A binder for this site had to serve two kinds of chemistry at once: lysines and other polar groups that are costly to bury without partners, and nearby aliphatic and aromatic side chains that offer nonpolar surface. The target was a DUF6471 domain-containing protein from Chitinibacteraceae, and the binder was a helical miniprotein of 91 residues.

Target sequence: MEEPQESVNNEKKKQRQIAEDWEQHAKRILKAELVLSGMTYQVLANKLADMGIKDSPTAIANRISRGKFSFAFFLQCMAAMEVAEIQLKENRLSGPYSALSGLR

Starting binder sequence: MKEEDLDKKKGGLMEKLPKIKKAKKKDIEEIEKLIEEAEKLIKELKEKAEEEEEEDDEEEEEEIEFLEAMIEDAEDHKKLLEMILEAVEAQ

In silico complex, binder last:
């Protein structure tokens, strides 16, 4: 009979893949707003600094790209871009962006 | 060109997107021009990333990641323009 350890490792691998998928989803939501805003990372960094986040444009861009940012950071970015609402429908379909694989 | 200048060029290109969302057949030439500008920016970003790979320091890796993030942004923008163009041509 095979060891329970191999079954546990397969479950851990599956959970990691699920987490990575959701991290990519979070990234796509934030990037969609950023692309639509046309805001540079320098301007975003300046606005986040006014909110107490003192990171370089490079560090901010890289944090966003990794998708592992906190929800608080996400909200600060929405505030910086003056986004009042976003749609979190499962299919992520809205207007002309419905075919863009996760862009709003 | 420095990464900061490329970030600024990217922002300038992306600002034009709201005007194109309601594009008509008369706008096809402008949309095609914007796609070409996006392709030029992507090429510039990739060339800068290759230049950074030739340097051997820790700051290099952070700058390459930054450039790759901007490449992804520019490619997403280009994809959106291409979808708009296709929709307009089908009108």
């Amino acid at each position: 009979m095979e060891e329970p350890q191999e079954s546990v490792n397969n479950e851990k691998k599956k959970q990691r893949q699920i987490a990575e998928d959701w991290e990519q989803h979070a990234k796509r939501i934030l990037k969609a707003e950023l692309v639509l805003s046309g805001m540079t990372y320098q301007v975003l960094a300046n606005k986040l600094a006014d909110m107490g986040i003192k990171d370089s444009p490079t560090a901010i861009a890289n944090r966003i790209s990794r998708g592992k940012f906190s929800f608080a950071f996400f909200l600060q970015c929405m505030a910086a871009m003056e986004v009042a609402e976003i749609q979190l429908k499962e299919n992520r379909l809205s207007g002309p962006y419905s075919a863009l694989s996760g862009l709003r | 060109m420095k990464e900061e200048d490329l970030d600024k060029k990217k922002g300038g290109l992306m600002e034009k997107l709201p005007k194109i969302k309601k594009a008509k057949k008369k706008d096809i030439e402008e949309i095609e021009k914007l796609i070409e500008e996006a392709e030029k920016l992507i090429k510039e970003l990739k060339e800068k990333a290759e230049e950074e790979e030739e340097e051997d320091d820790e700051e290099e890796e952070e700058e390459i990641e930054f450039l790759e993030a901007m490449i992804e942004d520019a490619e997403d923008h280009k994809k959106l323009l291409e979808m708009i163009l296709e929709a307009v041509e089908a009108q």

Nothing here was measured: the structures were computed, and each effect on binding was judged from how a model rated the predicted interface. Every change was made in the binder, on the best design so far, called the current lead.

## Mutant 1

K21R, A69S and M83K went into the starting design. Lys21 in helix 1 had rested on target Tyr97. In helix 3, the Ala69 backbone had hydrogen-bonded to target Lys31, and Met83 had touched target Ala99.

Predicted affinity was higher, and all three changes were kept. Ser69 added hydrogen bonds to target Lys31 and Tyr41, while Arg21 bonded to target Tyr97 and Ser101, and Lys83 to the backbone of target Leu93 and Ser94. A small hydroxyl plausibly suited the polar groups around position 69, though any of the changes could have contributed.

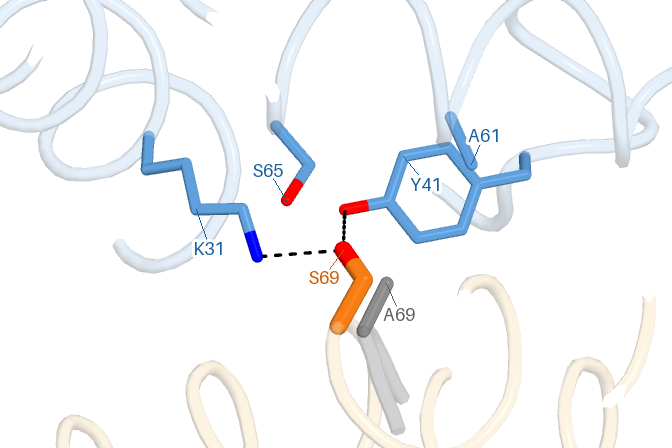
A69S beside target Lys31, Tyr41, Ala61 and Ser65, with the old side chain gray, the new one orange and target residues blue. Here and below, any dashes link polar atoms that lie close in one sampled model; some don't hold up in repeat predictions, and the text doesn't count them.

## Mutant 2

E62I, E72Q and D76N removed three acids from helix 3. Glu62 had bonded to target Asn62 and Arg66, Glu72 had formed salt bridges with target Lys27 and Lys31, and Asp76 had touched target Leu93.

The predicted effect was strongly negative, and the current lead stayed. No reliable complex emerged. Glutamine can hydrogen-bond but cannot balance the charge of two lysines, which made E72Q a reasonable suspect.

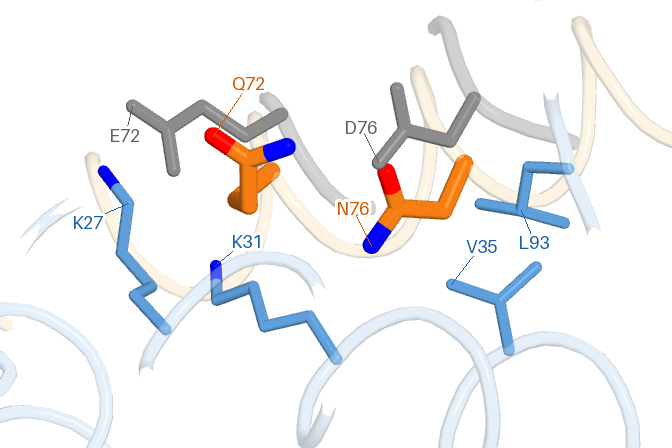
D76N and E72Q overlaid on the earlier pose, near target Lys27, Lys31, Val35 and Leu93.

## Mutant 3

K40E altered a helix 2 residue with no steady target contact. D76I replaced the aspartate that lay against target Leu93.

The pair was expected to help and was carried forward. Ile76 packed against target Val35 and Lys31, while Glu40 stayed off the interface. A hydrocarbon side chain probably suited the valine and the lysine's aliphatic stem better than a carboxylate, although the charge reversal at position 40 may also have mattered.

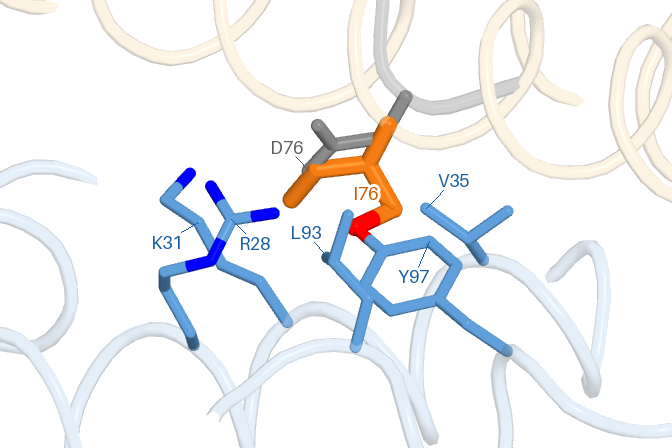
D76I among target Arg28, Lys31, Val35, Leu93 and Tyr97.

## Mutant 4

E15L and D73W came next. Glu15 had only grazed target Gly38, whereas Asp73 had formed a salt bridge with target Lys31 and a hydrogen bond with Tyr41.

Predicted affinity was far lower, so neither was kept. The binder could not be placed with confidence. An indole lacks the charge to pair with lysine, and its bulk may have crowded this spot.

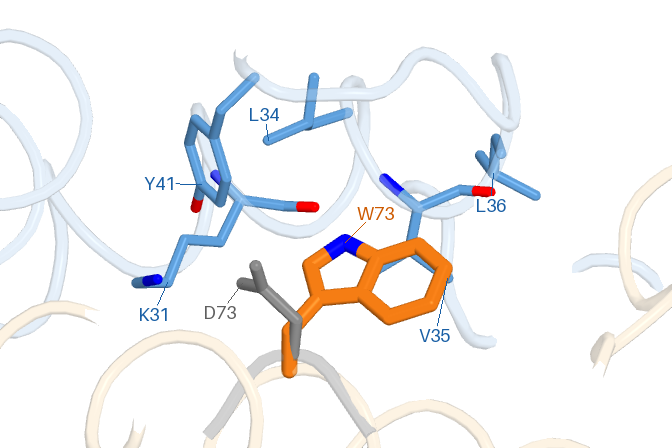
D73W overlaid on the earlier pose, near target Lys31, Val35 and Tyr41.

## Mutant 5

F66V, M70D and D73A changed three helix 3 residues that all touched target Tyr41. Phe66 had also covered target Thr58 and Ala61, and Asp73 had paired with target Lys31.

These changes were expected to hurt badly and were dropped. With no dependable pose, the cause could only be inferred: the tyrosine stood to lose two nonpolar neighbors and a hydrogen-bond partner together.

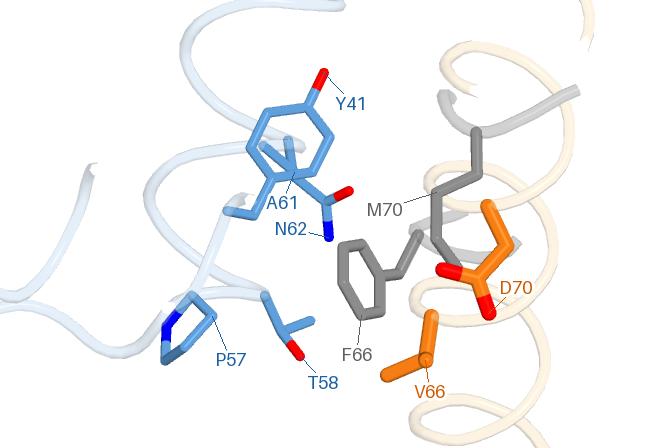
F66V and M70D overlaid on the earlier pose, near target Tyr41, Pro57, Thr58 and Ala61.

## Mutant 6

This mutant combined E62V, I76L and A87I in helix 3. The Glu62 backbone had bonded to target Asn62, Ile76 had packed on target Lys31 and Val35, and Ala87 had no regular partner.

The current lead held, as predicted affinity fell steeply and the docking became uncertain. Leucine branches differently from isoleucine and may have fitted less well. Alternatively, the β-branched residues at 62 and 87 may have weakened the helix.

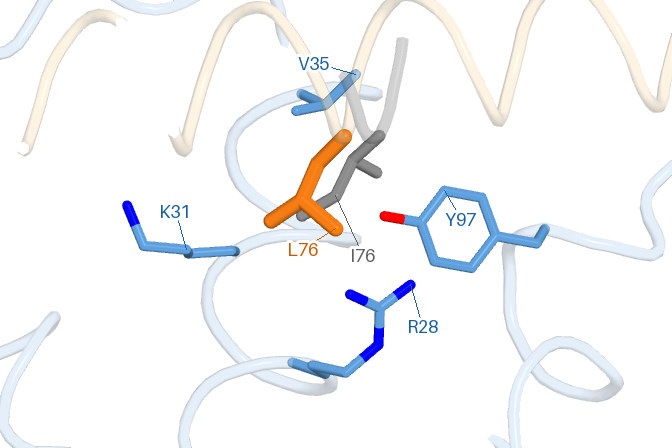
I76L overlaid on the earlier pose, near target Arg28, Lys31, Val35 and Tyr97.

## Mutant 7

L17K and E65K introduced two lysines. Leu17 had brushed target Val35 and Leu36, and Glu65 had bonded to target Asn62 and formed a salt bridge with target Arg66.

A large negative effect was predicted, and the mutant was set aside without a trustworthy pose. Lys17 would have brought charge to a nonpolar patch, and Lys65 would have faced an arginine. Either mismatch could have been responsible.

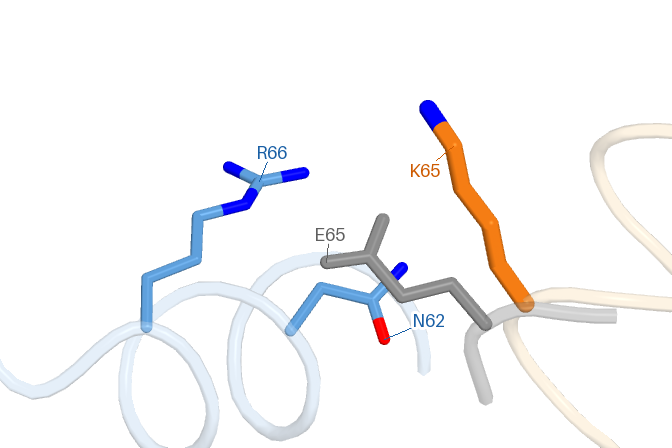
E65K overlaid on the earlier pose, near target Asn62 and Arg66.

## Mutant 8

K10M and K79W replaced two lysines. Lys10 in helix 1 had lain against target Tyr41, while Lys79 in helix 3 had made no lasting contact.

Predicted affinity was much lower, leaving the current lead in place. Trp79 reached target Pro96 and Tyr97, but Met10 left the interface, and binder Asp7 lost its packing on target Thr40 and Tyr41 and its bond to the Tyr41 backbone. The new aromatic contact apparently could not offset a loosened helix 1.

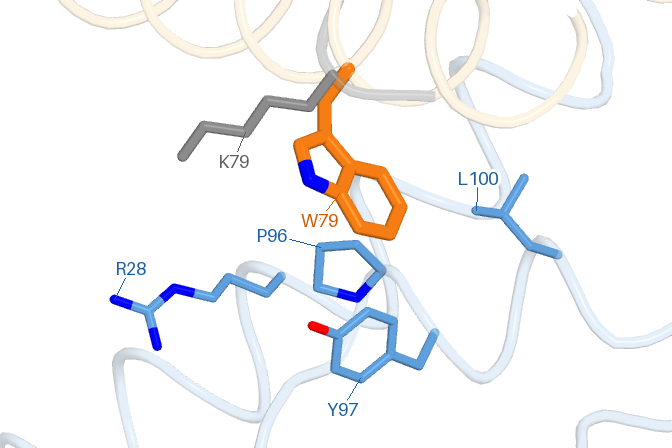
K79W beside target Arg28, Pro96, Tyr97 and Leu100.

## Mutant 9

G11H, R21V and I84F were made together. Gly11 had sat lightly against target Gly38 and Thr40, Arg21 by now only skimmed target Ala99, Leu100 and Arg104, and Ile84 had no steady partner.

The set was expected to hurt severely and was discarded. No convincing complex was found. Histidine may have needed room that glycine had left free, but such faint contacts explained little.

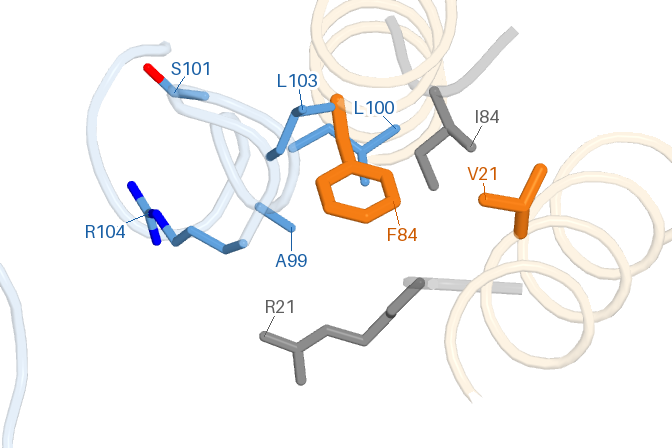
R21V and I84F overlaid on the earlier pose, near target Ala99, Leu100, Leu103 and Arg104.

## Mutant 10

The changes were E15T, E65G and L80I. Glu15 had grazed target Gly38, Glu65 had bonded to target Asn62 and Arg66, and Leu80 had made slight contact with target Leu36 and Pro96.

The predicted effect was positive, making this the current lead. Thr15 settled against target Gly38 and Ile80 against target Leu36. Gly65 gave up the salt bridge, while binder Phe66 reached target Pro57 and Ser69 engaged target Ala61. Closer packing may have outweighed the lost ion pair, which was evidently dispensable here.

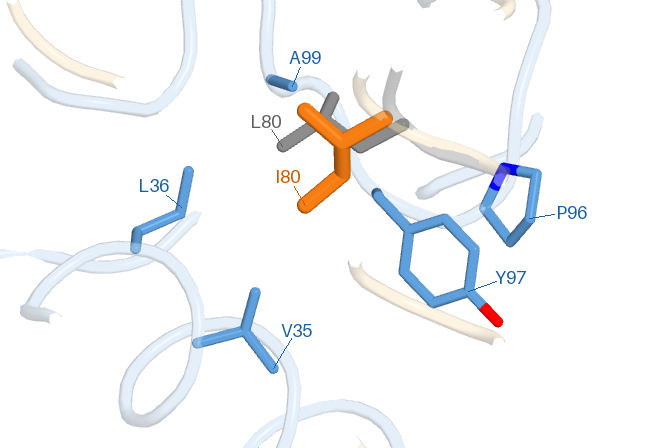
L80I beside target Val35, Leu36, Pro96 and Tyr97.

## Mutant 11

K24P fell in a binder loop and K48R in helix 2. Neither lysine had touched the target consistently.

Predicted affinity dropped sharply, no pose was credible, and both were rejected. Contacts offered no explanation. Proline restricts the backbone and might have disturbed how the helices were arranged.

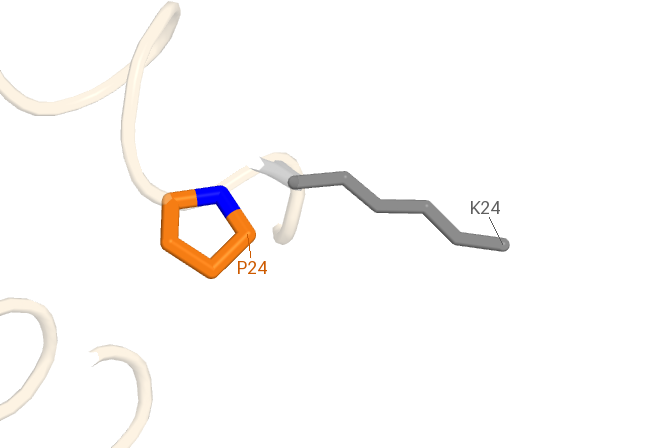
K24P overlaid on the earlier pose, with no target residue close enough to draw.

## Mutant 12

M14F, K26P and E62S spanned all three helices. Met14 had packed on target Val35, Lys26 had no steady contact, and the Glu62 backbone had bonded to target Asn62.

The predicted effect was heavily negative, so the current lead remained. Phe14 covered target Val35 and Gly38, but binder Leu17 lost Val35, and Ser62 only brushed target Thr58 and Asn62. Binder Ser69 and Glu72 lost hydrogen bonds to target Ala61 and Ser65, respectively. The larger ring or the helical proline may have shifted the fit.

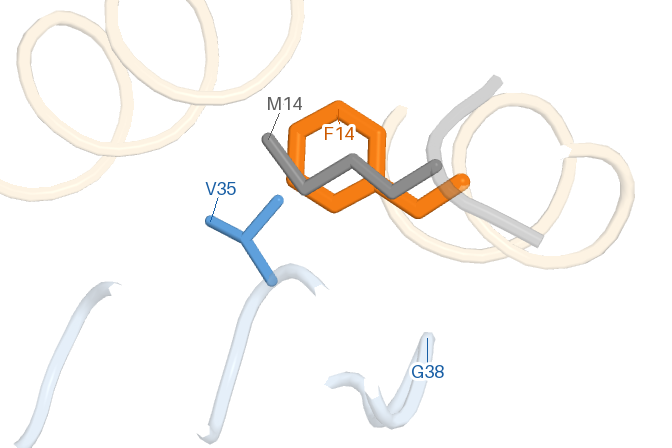
M14F beside target Val35 and Gly38.

## Mutant 13

D7E, E62Q and I84V were conservative changes. Asp7 had packed on target Thr40 and Tyr41 and bonded to the backbone of Tyr41 and Gln42. Glu62 had its backbone bond to target Asn62, and Ile84 had no regular contact.

Predicted affinity was far lower, and none was adopted. Val84 reached target Leu103, but Gln62 made only slight contact, Glu7 kept just the Tyr41 backbone bond, and binder Lys10 and Thr15 lost their packing. An extra methylene at position 7 may have pushed helix 1 away.

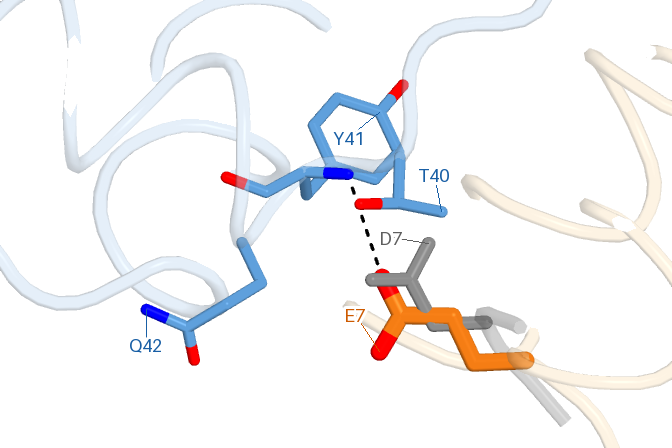
D7E beside target Thr40, Tyr41 and Gln42.

## Mutant 14

F66K and S69K lay a turn apart in helix 3. Phe66 had covered target Tyr41, Pro57, Thr58 and Ala61, while Ser69 had hydrogen-bonded to target Lys31, Tyr41, Ala61 and Ser65.

The pair was expected to hurt greatly and went no further. It gave no reliable binding mode. Long cations probably suited neither the ring's packing site nor the tight space beside target Lys31.

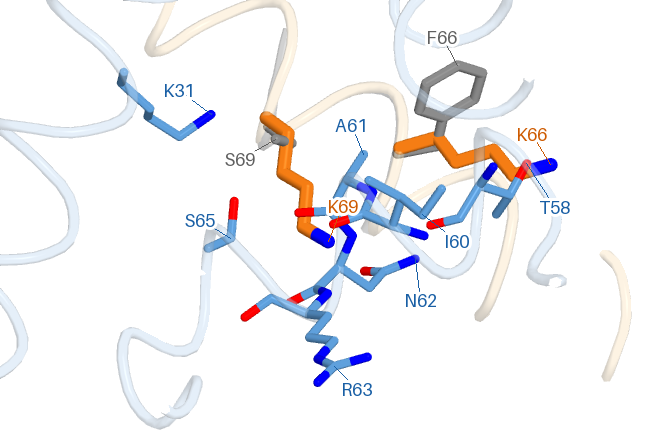
S69K and F66K overlaid on the earlier pose, near target Lys31, Thr58, Ala61, Asn62 and Ser65.

## Mutant 15

E63L, F66M and K79F also lay in helix 3. Glu63 had skimmed target Thr58, Phe66 had occupied the patch around target Tyr41 and Pro57, and Lys79 had no steady partner.

With predicted affinity much lower and the placement uncertain, the current lead stood. Flexible methionine may have been a poor substitute for a flat ring, though the other changes could not be cleared.

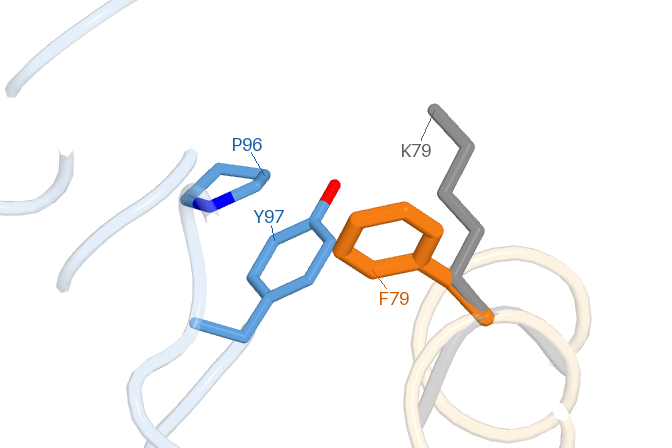
K79F overlaid on the earlier pose, near target Pro96 and Tyr97.

## Mutant 16

K8F and A87I added nonpolar bulk near the binder's two ends. Lys8 had just reached target Thr40, and Ala87 had made no lasting contact.

The predicted effect was strongly negative, with no dependable pose, and both were dropped. The contacts did not account for this. A87I had also appeared in mutant 6, which raised suspicion without establishing a cause.

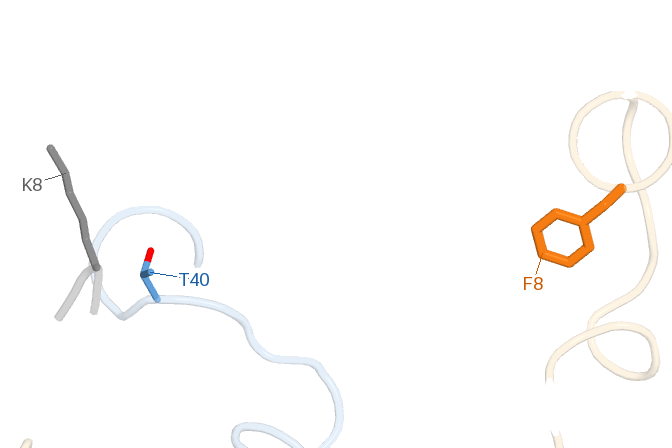
K8F overlaid on the earlier pose, near target Thr40.

## The final design and what the target wants

Mutant 10 was the best overall, carrying E15T, K21R, K40E, E65G, A69S, D76I, L80I and M83K. Its predicted affinity was far higher than the start's, and its interface was modelled with confidence.

Final binder sequence: MKEEDLDKKKGGLMTKLPKIRKAKKKDIEEIEKLIEEAEELIKELKEKAEEEEEEDDEEEEEEIGFLESMIEDAEIHKKILEKILEAVEAQ

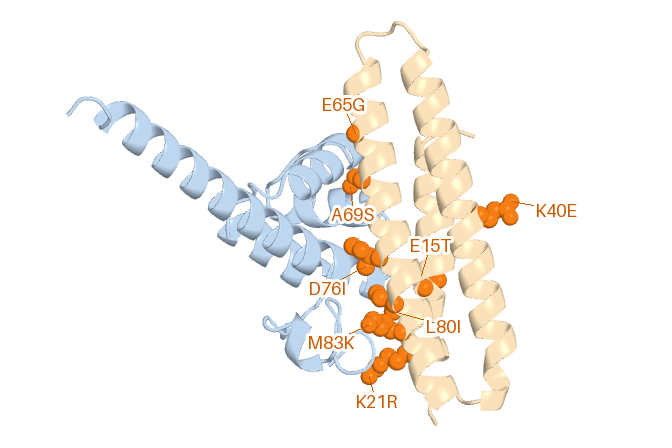
The final complex, with the target pale blue, the binder pale orange and side chains that differ from the start as orange spheres.

No change was tested alone, so each preference remained an inference. On helix 3, the predictions favored an aromatic Phe66 and a nonpolar Met70 against target Tyr41, a small hydroxyl at 69, and acids at 72 and 73 facing target Lys27 and Lys31. Isoleucines at 76 and 80 suited target Val35 and Leu36. On helix 1, they favored a short Asp7 bonded to the target backbone, Lys10 against target Tyr41, a compact Thr15 at target Gly38, and aliphatic Met14 and Leu17 over target Val35.

The predictions tolerated glycine at binder position 65, but disfavored every mutant that replaced Glu62, even though its final contact was through the backbone. They also argued against neutralizing Glu72 or Asp73, placing lysine at 17, 65, 66 or 69, introducing proline at 24 or 26, and adding nonpolar bulk at the edges of the interface.